The target was a DinB family protein from Heyndrickxia. Its binding site combined a helical surface with two loop regions rich in aromatic side chains.

Target sequence: MIESEKMMNNWLRHRKITEQLVDIPMKDEDLTFKPWEGAMTLGELFLHIVYWNDTFVSLVKNKEFMPPNIPVCTNVDELRSIVKKVTRITKEKYRLITDLDISSSLQMGNFAGSGGTFLTIMYDHEIHHKGQLFVYLRLLGKEKLPFFRDYK

The starting design, a minibinder of 92 residues: GKHMSREEVLKELREYLEEMAEKLELSEEERKYMQKVYEDLARTPDLEKLFKVLKIMVKEAMKEAPSAEDKKEAFLEILSGIEGLYEGAKEQ

Folding the sequences together gives this model.
């Protein structure tokens, strides 16, 4: 089995839950919730996850760091559409990553690492912020949430 | 009426976290991470609300996770999600 396919499958177990979270019943005003003044809003957190993880995969595929252009979104239906679209794009890019790409030396600002290192950062980034999503949604009083891990 | 002081809530939080660390057999490194999360919670203005959220999520994890190792991993992931709330506040 190609190493990139194993890494992608591990990541997708968590992304599927992120996608389930964006589909729970929400109002547009929920997207502006933040736990305190310095935090991201709920809408920003969803977009942060999908755009930055696409950026890490793009770095590995293209060998060049391009900062993401993250939109502002205040509409739940639009947010769901964006999350679905960016997820599909990230999956398409990830499928093109080879074992050679994983072993390549890459640079993101002052940080140097292998392609595999950046894919691990991408994986860790998903899990960390997915955990934040659950905390946000619980603070908003949302009760019918999927469990935050897939034990299958 | 009766209400809890912030100090009383912090005492309950410490006791809760120590009980979980013992029950889940956290390693020394995992306990250090838990201590970091406690310290960040101790600074939050919404301490009681976040403590309630923590307890709800952990209760679900103890019910849903099939093994002792899965329960520990779920607990640590919940702590990570809470710790992530403070990233924006720390970044200047």
């Amino acid at each position: 089995m190609i190493e990139s396919e194993k890494m992608m499958n591990n990541w997708l177990r968590h992304r599927k839950i992120t996608e389930q979270l964006v589909d729970i019943p929400m109002k547009d005003e929920d997207l502006t919730f933040k736990p305190w003044e310095g935090a991201m809003t709920l809408g920003e957190l969803f977009l942060h996850i999908v755009y930055w993880n696409d950026t890490f995969v793009s770095l590995v595929k293209n060998k060049e760091f391009m900062p993401p252009n993250i939109p502002v979104c205040t509409n739940v239906d639009e947010l769901r559409s964006i999350v679905k679209k960016v997820t599909r794009i990230t999956k398409e890019k990830y499928r093109l990553i080879t074992d050679l790409d994983i072993s390549s030396s890459l640079q993101m600002g002052n940080f140097a690492g292998s392609g595999g290192t950046f894919l691990t950062i991408m994986y860790d980034h998903e899990i960390h912020h997915k955990g934040q999503l659950f905390v946000y949604l619980r603070l908003l009083g949302k009760e019918k949430l999927p469990f935050f891990r897939d034990y299958k | 009426g009766k209400h809890m002081s912030r100090e009383e809530v912090l005492k309950e939080l410490r006791e809760y976290l120590e009980e979980m660390a013992e029950k889940l057999e956290l390693s020394e490194e995992e306990r250090k991470y838990m201590q970091k999360v406690y310290e960040d919670l101790a600074r939050t203005p919404d301490l009681e609300k976040l403590f309630k959220v923590l307890k709800i999520m952990v209760k679900e994890a103890m019910k849903e996770a099939p093994s002792a190792e899965d329960k520990k991993e779920a607990f640590l992931e919940i702590l990570s999600g809470i710790e992530g709330l403070y990233e924006g506040a720390k970044e200047q």

On the target, the helical surface included H128, Q132, V135, R138 and L139. One loop region carried W36, A39 and M40, and the other carried F147, F148, R149 and Y151. The binder laid its third and fourth helices across this site, and its C-terminal loop reached toward target W36.

All structures and effects described here were computed predictions, and none was measured in an experiment. Each variant was built on, and compared with, the best design up to that point, called the reference.

The mutation E87P brought a large predicted gain in complex formation. In the binder's C-terminal loop, glutamate had rested against target H128 and hydrogen-bonded to it, whereas proline lay against target W36. Binder G84 lost its backbone hydrogen bond to target Q132, and binder Y86 drew back from the tryptophan. Proline restricts the backbone and offers a nonpolar ring to an aromatic face, which may have outweighed these losses. This variant became the reference.

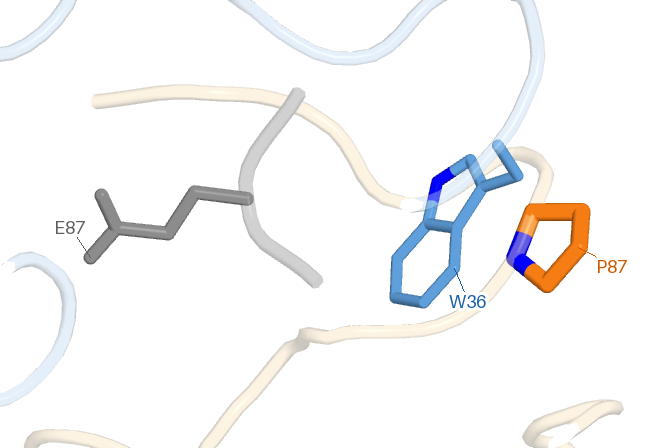
E87P beside target W36, with the old binder laid onto the new pose, the old side chain in gray, the new one in orange and the target residue in blue. Each close-up shows one of several predicted models, with close polar atoms joined by dashes; a bond that most other predictions lack is treated as absent in the text.

E83Y was expected to weaken binding. Glutamate at this loop position only grazed target H128 and Q132, and tyrosine did no more, although binder L50 and Y86 gained contact with target W36. The contacts did not explain the decline, and the mutation was dropped.

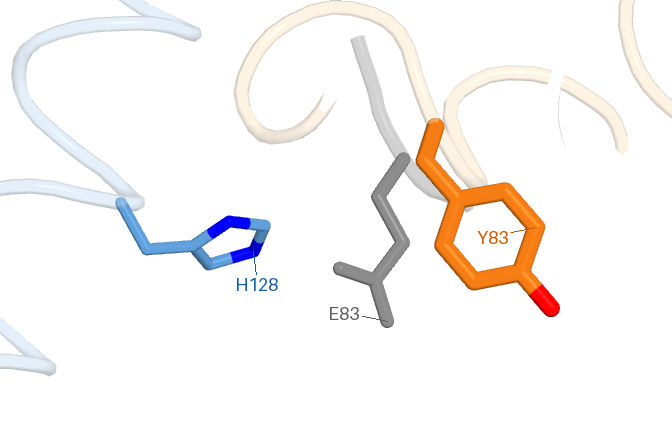
E83Y, shown with target H128.

With P66T and E77F, the modelled association deteriorated sharply. In the loop between the two binder helices, threonine gave up proline's contact with target Y151. On helix 4, phenylalanine kept contact with target I127 and reached G131 and F148, but could not replace glutamate's salt bridge to target R149. Binder S80 also lost a hydrogen bond to target H128. Either mutation could have been responsible, and neither was kept.

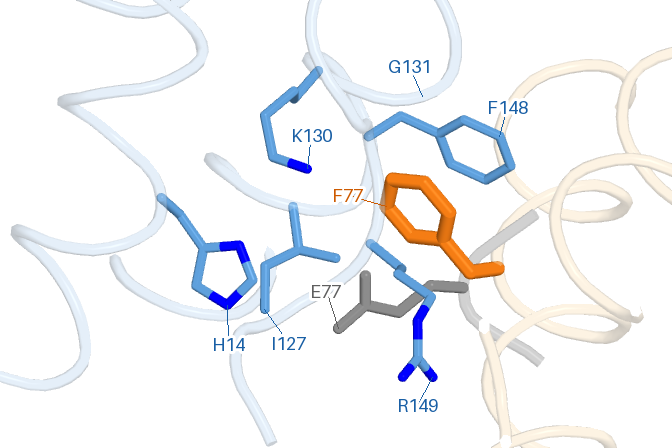
E77F among target I127, G131, F148 and R149.

The computed verdict on V53W was that it destabilized binding. Valine on helix 3 had fitted against target V135 and R138, and tryptophan additionally reached target F134. Its neighbors fared less well: binder I56 lost contact with target R138, binder E60 lost its salt bridge to that arginine, and binder M57 left target F134. The bulky ring probably crowded them, and valine stayed.

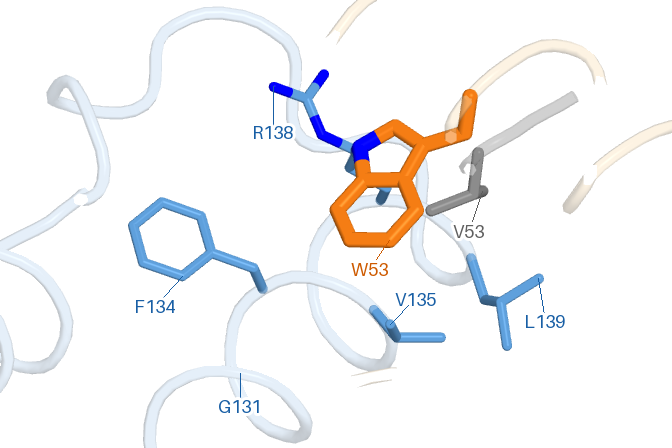
V53W with target F134, V135, R138 and L139.

Together, A65G, E77F and Y86E caused a large predicted loss in complex formation. In the reference, binder A65 touched target Y151, binder E77 paired with target R149, and binder Y86 skimmed target W36. The variant could not be placed reliably on the target, so no new contacts could be read, and it was set aside.

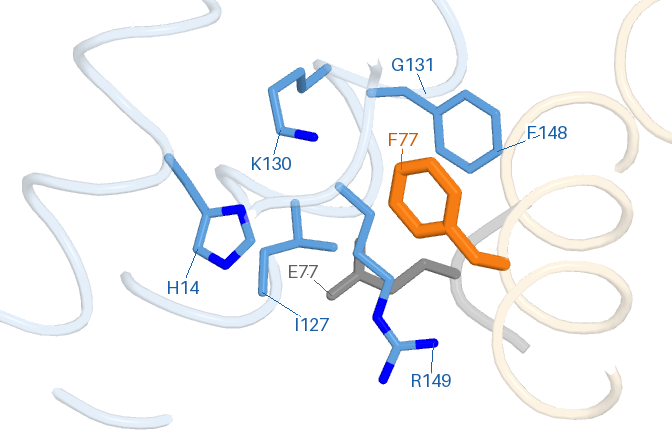
E77F, with target I127, F148 and R149 drawn.

G81A was predicted to leave binding essentially unchanged. The added methyl group on helix 4 turned glancing contacts into packing against target G131 and Q132, with a backbone hydrogen bond to the latter. Meanwhile, binder S80 lost its backbone hydrogen bond to target H128. The changes may have cancelled, and the reference kept glycine.

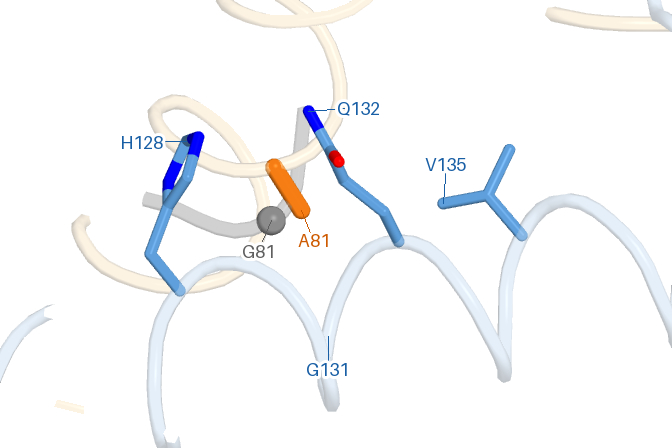
G81A near target H128, G131, Q132 and V135.

With L50K, association seemed to deteriorate in the model. Lysine on helix 3 preserved leucine's contact with target L139 and added a hydrogen bond to the backbone of target P35. Holding a charge beside a nonpolar side chain may have cost more than that bond returned. Leucine was retained.

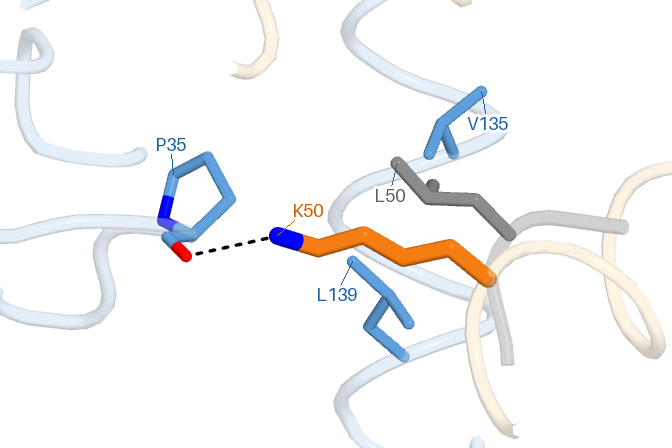
L50K with target P35, V135 and L139.

The combination of P45L, P66Y and E83T was computed to be strongly destabilizing for binding. Binder P45 had rested on target W36 and binder P66 on target Y151, while E83 had hardly engaged the target. No dependable bound arrangement emerged. Removing two prolines might have loosened their loops, but the individual effects were unresolved, and the reference stood.

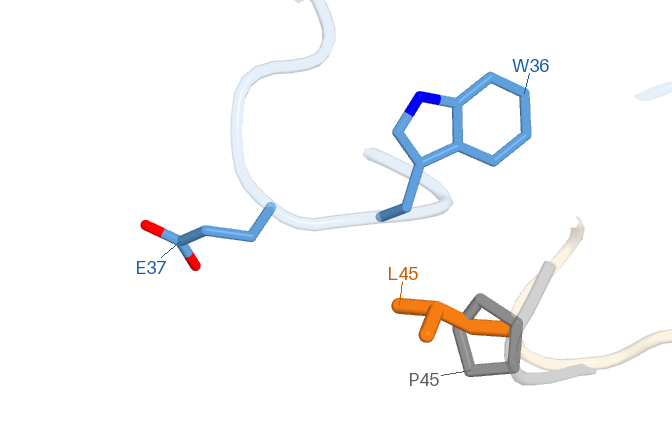
P45L, shown with target W36 and E37.

For M57E and E91Y, the predicted consequence was a large gain in complex formation. On helix 3, methionine's packing against target F134 and V135 gave way to a glutamate salt bridge with target R138. In the C-terminal loop, tyrosine reached target M40, where glutamate had found no steady partner. Binder E60 lost its own bridge to the arginine, and both it and binder A61 left target F147. Charge pairing and new nonpolar contact were both plausible contributors, and the two mutations entered the reference together.

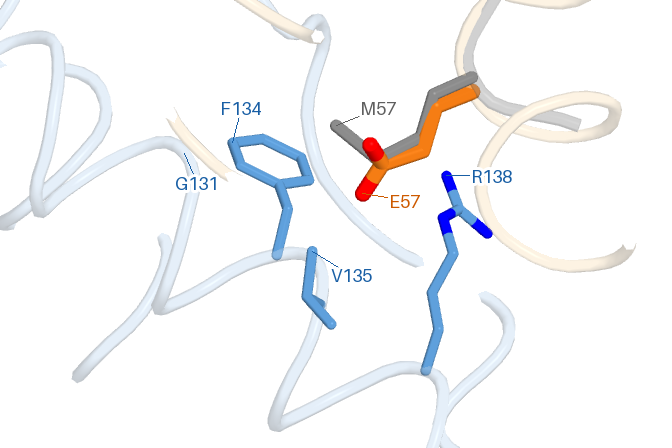
M57E with target F134, V135 and R138.

E57Q with D70L was expected to weaken binding. Glutamine still hydrogen-bonded to target R138, but the salt bridge passed back to binder E60. On helix 4, leucine touched target Y151 as aspartate had. The result was consistent with a preference for negative charge at binder position 57, although D70L could also have contributed. Neither was carried forward.

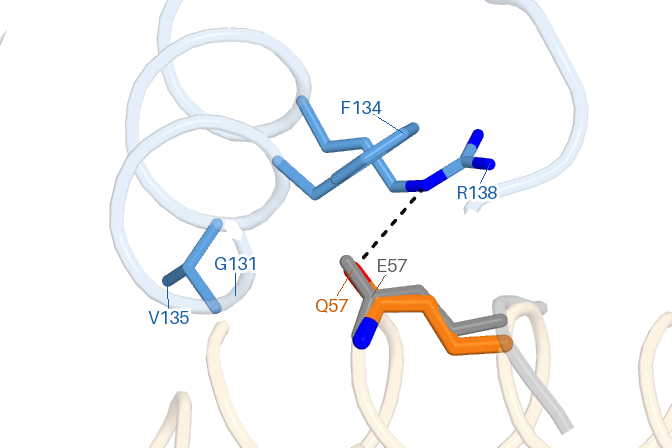
E57Q with target F134, V135 and R138.

With I56V, E64L and E73R, the computed association deteriorated greatly. The shorter valine nearly lost touch with target R138. Leucine stayed against target F147 but lacked glutamate's hydrogen bond to the backbone of target F148. On helix 4, arginine replaced a salt bridge to target R149 with a nearby like charge. Repulsion was a likely cost, though not an isolated one, and the reference was unchanged.

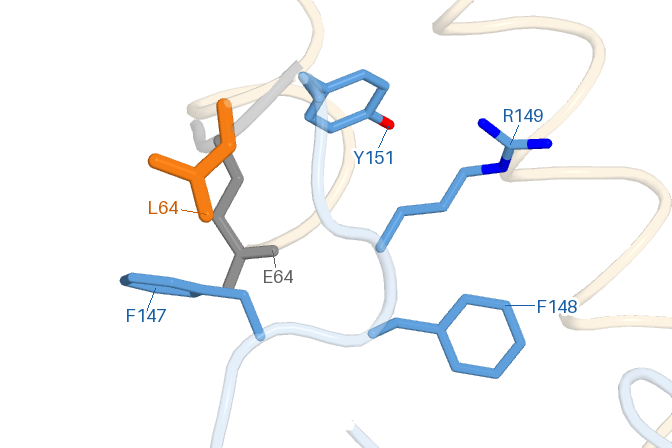
E64L beside target F147, F148, R149 and Y151.

The predicted verdict on Y86M was severe destabilization of binding. Tyrosine had only brushed target W36, yet the methionine variant had no trustworthy placement on the target. Direct contacts did not account for so large an effect, which might instead have involved the shape of the binder's loop. Tyrosine was kept.

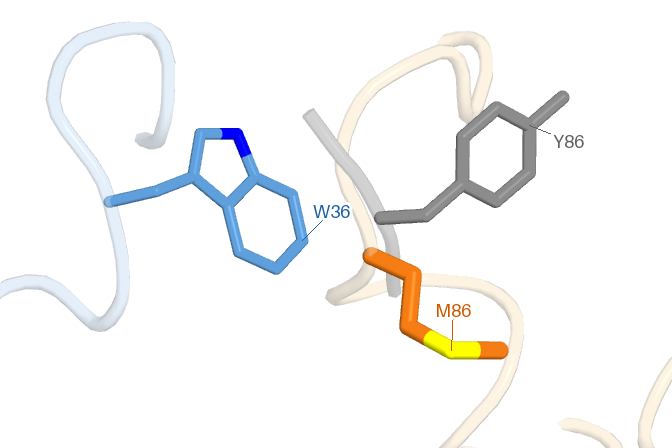
Y86M, shown with target W36.

H3K, D46L and V53I produced a predicted gain in complex formation. Binder position 3 made no steady target contact before or after. In the loop preceding helix 3, aspartate had barely reached target P35, whereas leucine settled against target W36. Isoleucine kept valine's contacts with target V135 and R138 and extended to L139. Binder E60 regained its salt bridge to target R138 and its contact with F147, while binder L50 and I56 lost their packing on the target. Better nonpolar fit at positions 46 and 53 was a reasonable explanation, and all three mutations joined the reference.

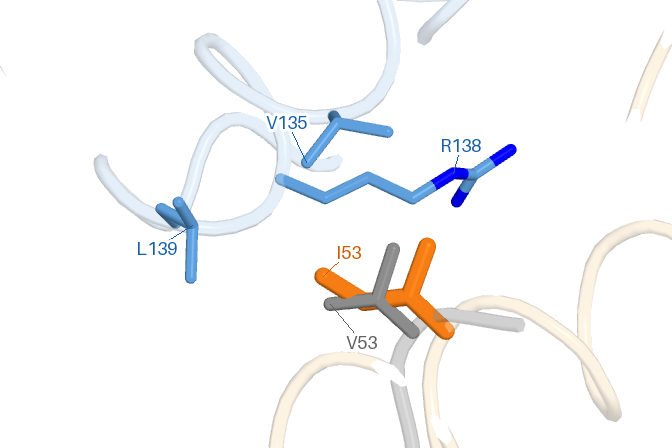
V53I with target V135, R138 and L139.

D70T, E73F and E77G were expected to weaken binding greatly. Along helix 4, D70 had touched target Y151, and E73 and E77 had both formed salt bridges with target R149. The variant yielded no credible complex. Loss of this acidic face was a likely cause, and glycine may also have destabilized the helix. The variant was discarded.

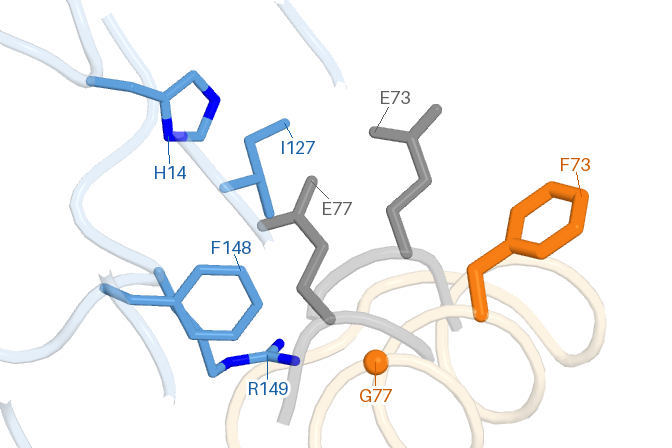
E77G and E73F with target H14, I127, F148 and R149.

With G81S, Y86E and Y91E, the modelled association seemed to decline. Serine pressed against target G131, and binder S80 lost its backbone hydrogen bond to target H128, as it had with G81A. Binder E86 remained at the fringe of target W36, so a bound arrangement was possible without tyrosine there. Binder E91 touched target M40 but not A39, whereas tyrosine had covered both. The cost could not be apportioned, and none of these mutations was adopted.

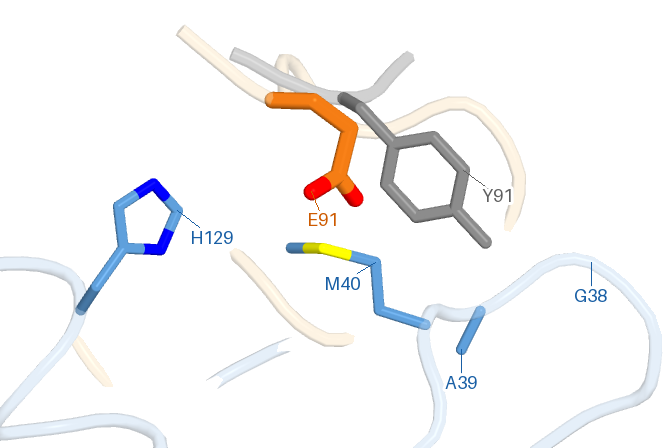
Y91E near target G38, A39, M40 and H129.

D70I, A74T and P87R were computed to be strongly destabilizing for binding. Isoleucine maintained contact with target Y151, but threonine met target R149 in place of alanine's partner, F148. Arginine scarcely reached target W36, on which proline had rested. Binder P45 also left that tryptophan, and binder E60 lost its hold on target R138 and F147. Contacts with both target loop regions had thus been disturbed, and the reference remained.

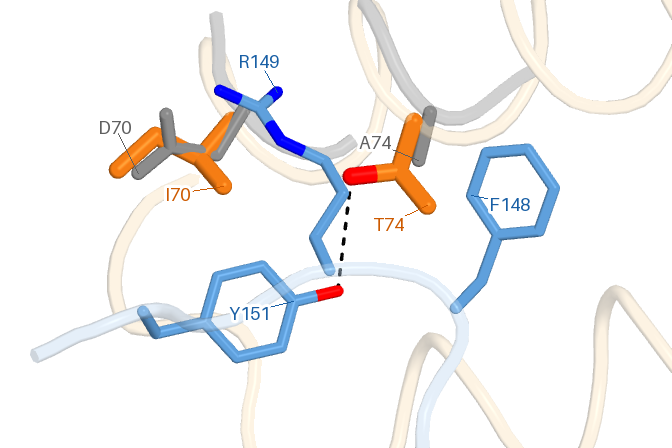
A74T and D70I beside target F148, R149 and Y151.

The predicted consequence of I53V, P87E and Y91K was a large loss in complex formation. Valine no longer reached target L139, glutamate made only marginal contact with target W36, and lysine kept target M40 but lost A39. Binder P45 and L46 also came away from the tryptophan. The result agreed with the earlier advantage of proline over glutamate at position 87, although the other mutations may have added to it. None was kept.

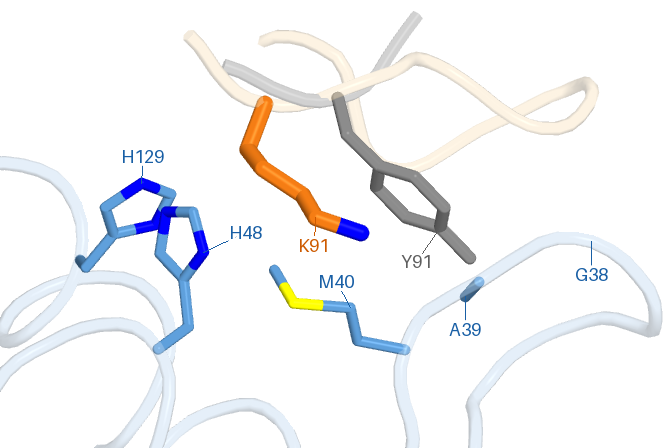
Y91K near target A39, M40, H48 and H129.

P66K was expected to leave binding about the same. Lysine lay against target Y151 as proline had, and binder E64 also reached that ring, while binder Y91 lost contact with target A39. Proline was therefore not essential here, perhaps because the methylene groups of lysine offered a similar surface. The reference was not replaced.

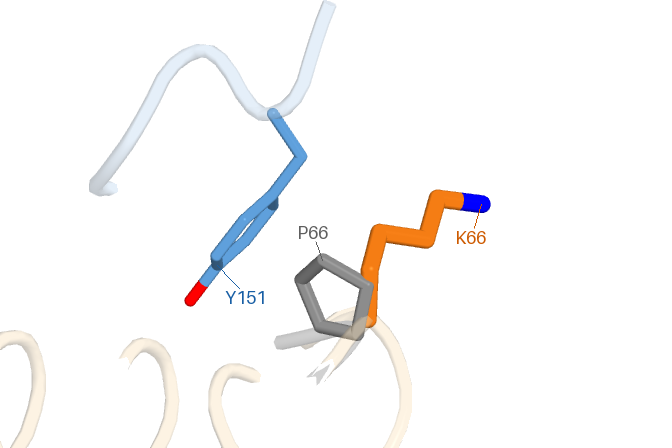
P66K beside target Y151.

The best design overall carried H3K, D46L, V53I, M57E, E87P and E91Y. It was predicted to bind far better than the starting design, and its interface was modelled with confidence.

Final sequence: GKKMSREEVLKELREYLEEMAEKLELSEEERKYMQKVYEDLARTPLLEKLFKILKIEVKEAMKEAPSAEDKKEAFLEILSGIEGLYPGAKYQ

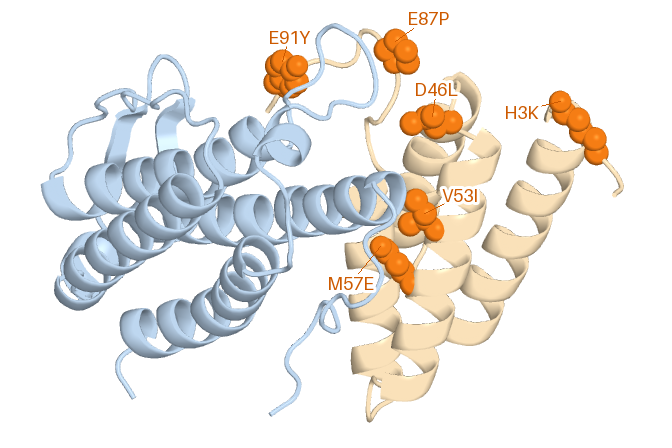
The whole final complex, with the target in pale blue, the binder in pale orange and the side chains that differ from the start as orange spheres.

Taken together, the predictions favored nonpolar side chains around target W36, supplied by binder P45, L46, L85 and P87, with the clearest evidence for proline at 87. They favored acidic partners for the target's arginines: binder E57 and E60 for R138, and binder E73 and E77 for R149. A medium-sized branched side chain at binder position 53 suited target V135 and L139, and tyrosine at binder position 91 covered target A39 and M40, although much of this support came from combined mutations. Binder A61, A74 and I78 provided nonpolar packing for target F148, while either proline or lysine at binder position 66 served against target Y151.

The predictions disfavored tryptophan at binder position 53, lysine at 50, tyrosine at 83, and combinations that removed the acids of helix 4 or the proline at 87. They also favored keeping binder Y86, whose slight contact with the target was a poor guide to the computed cost of replacing it.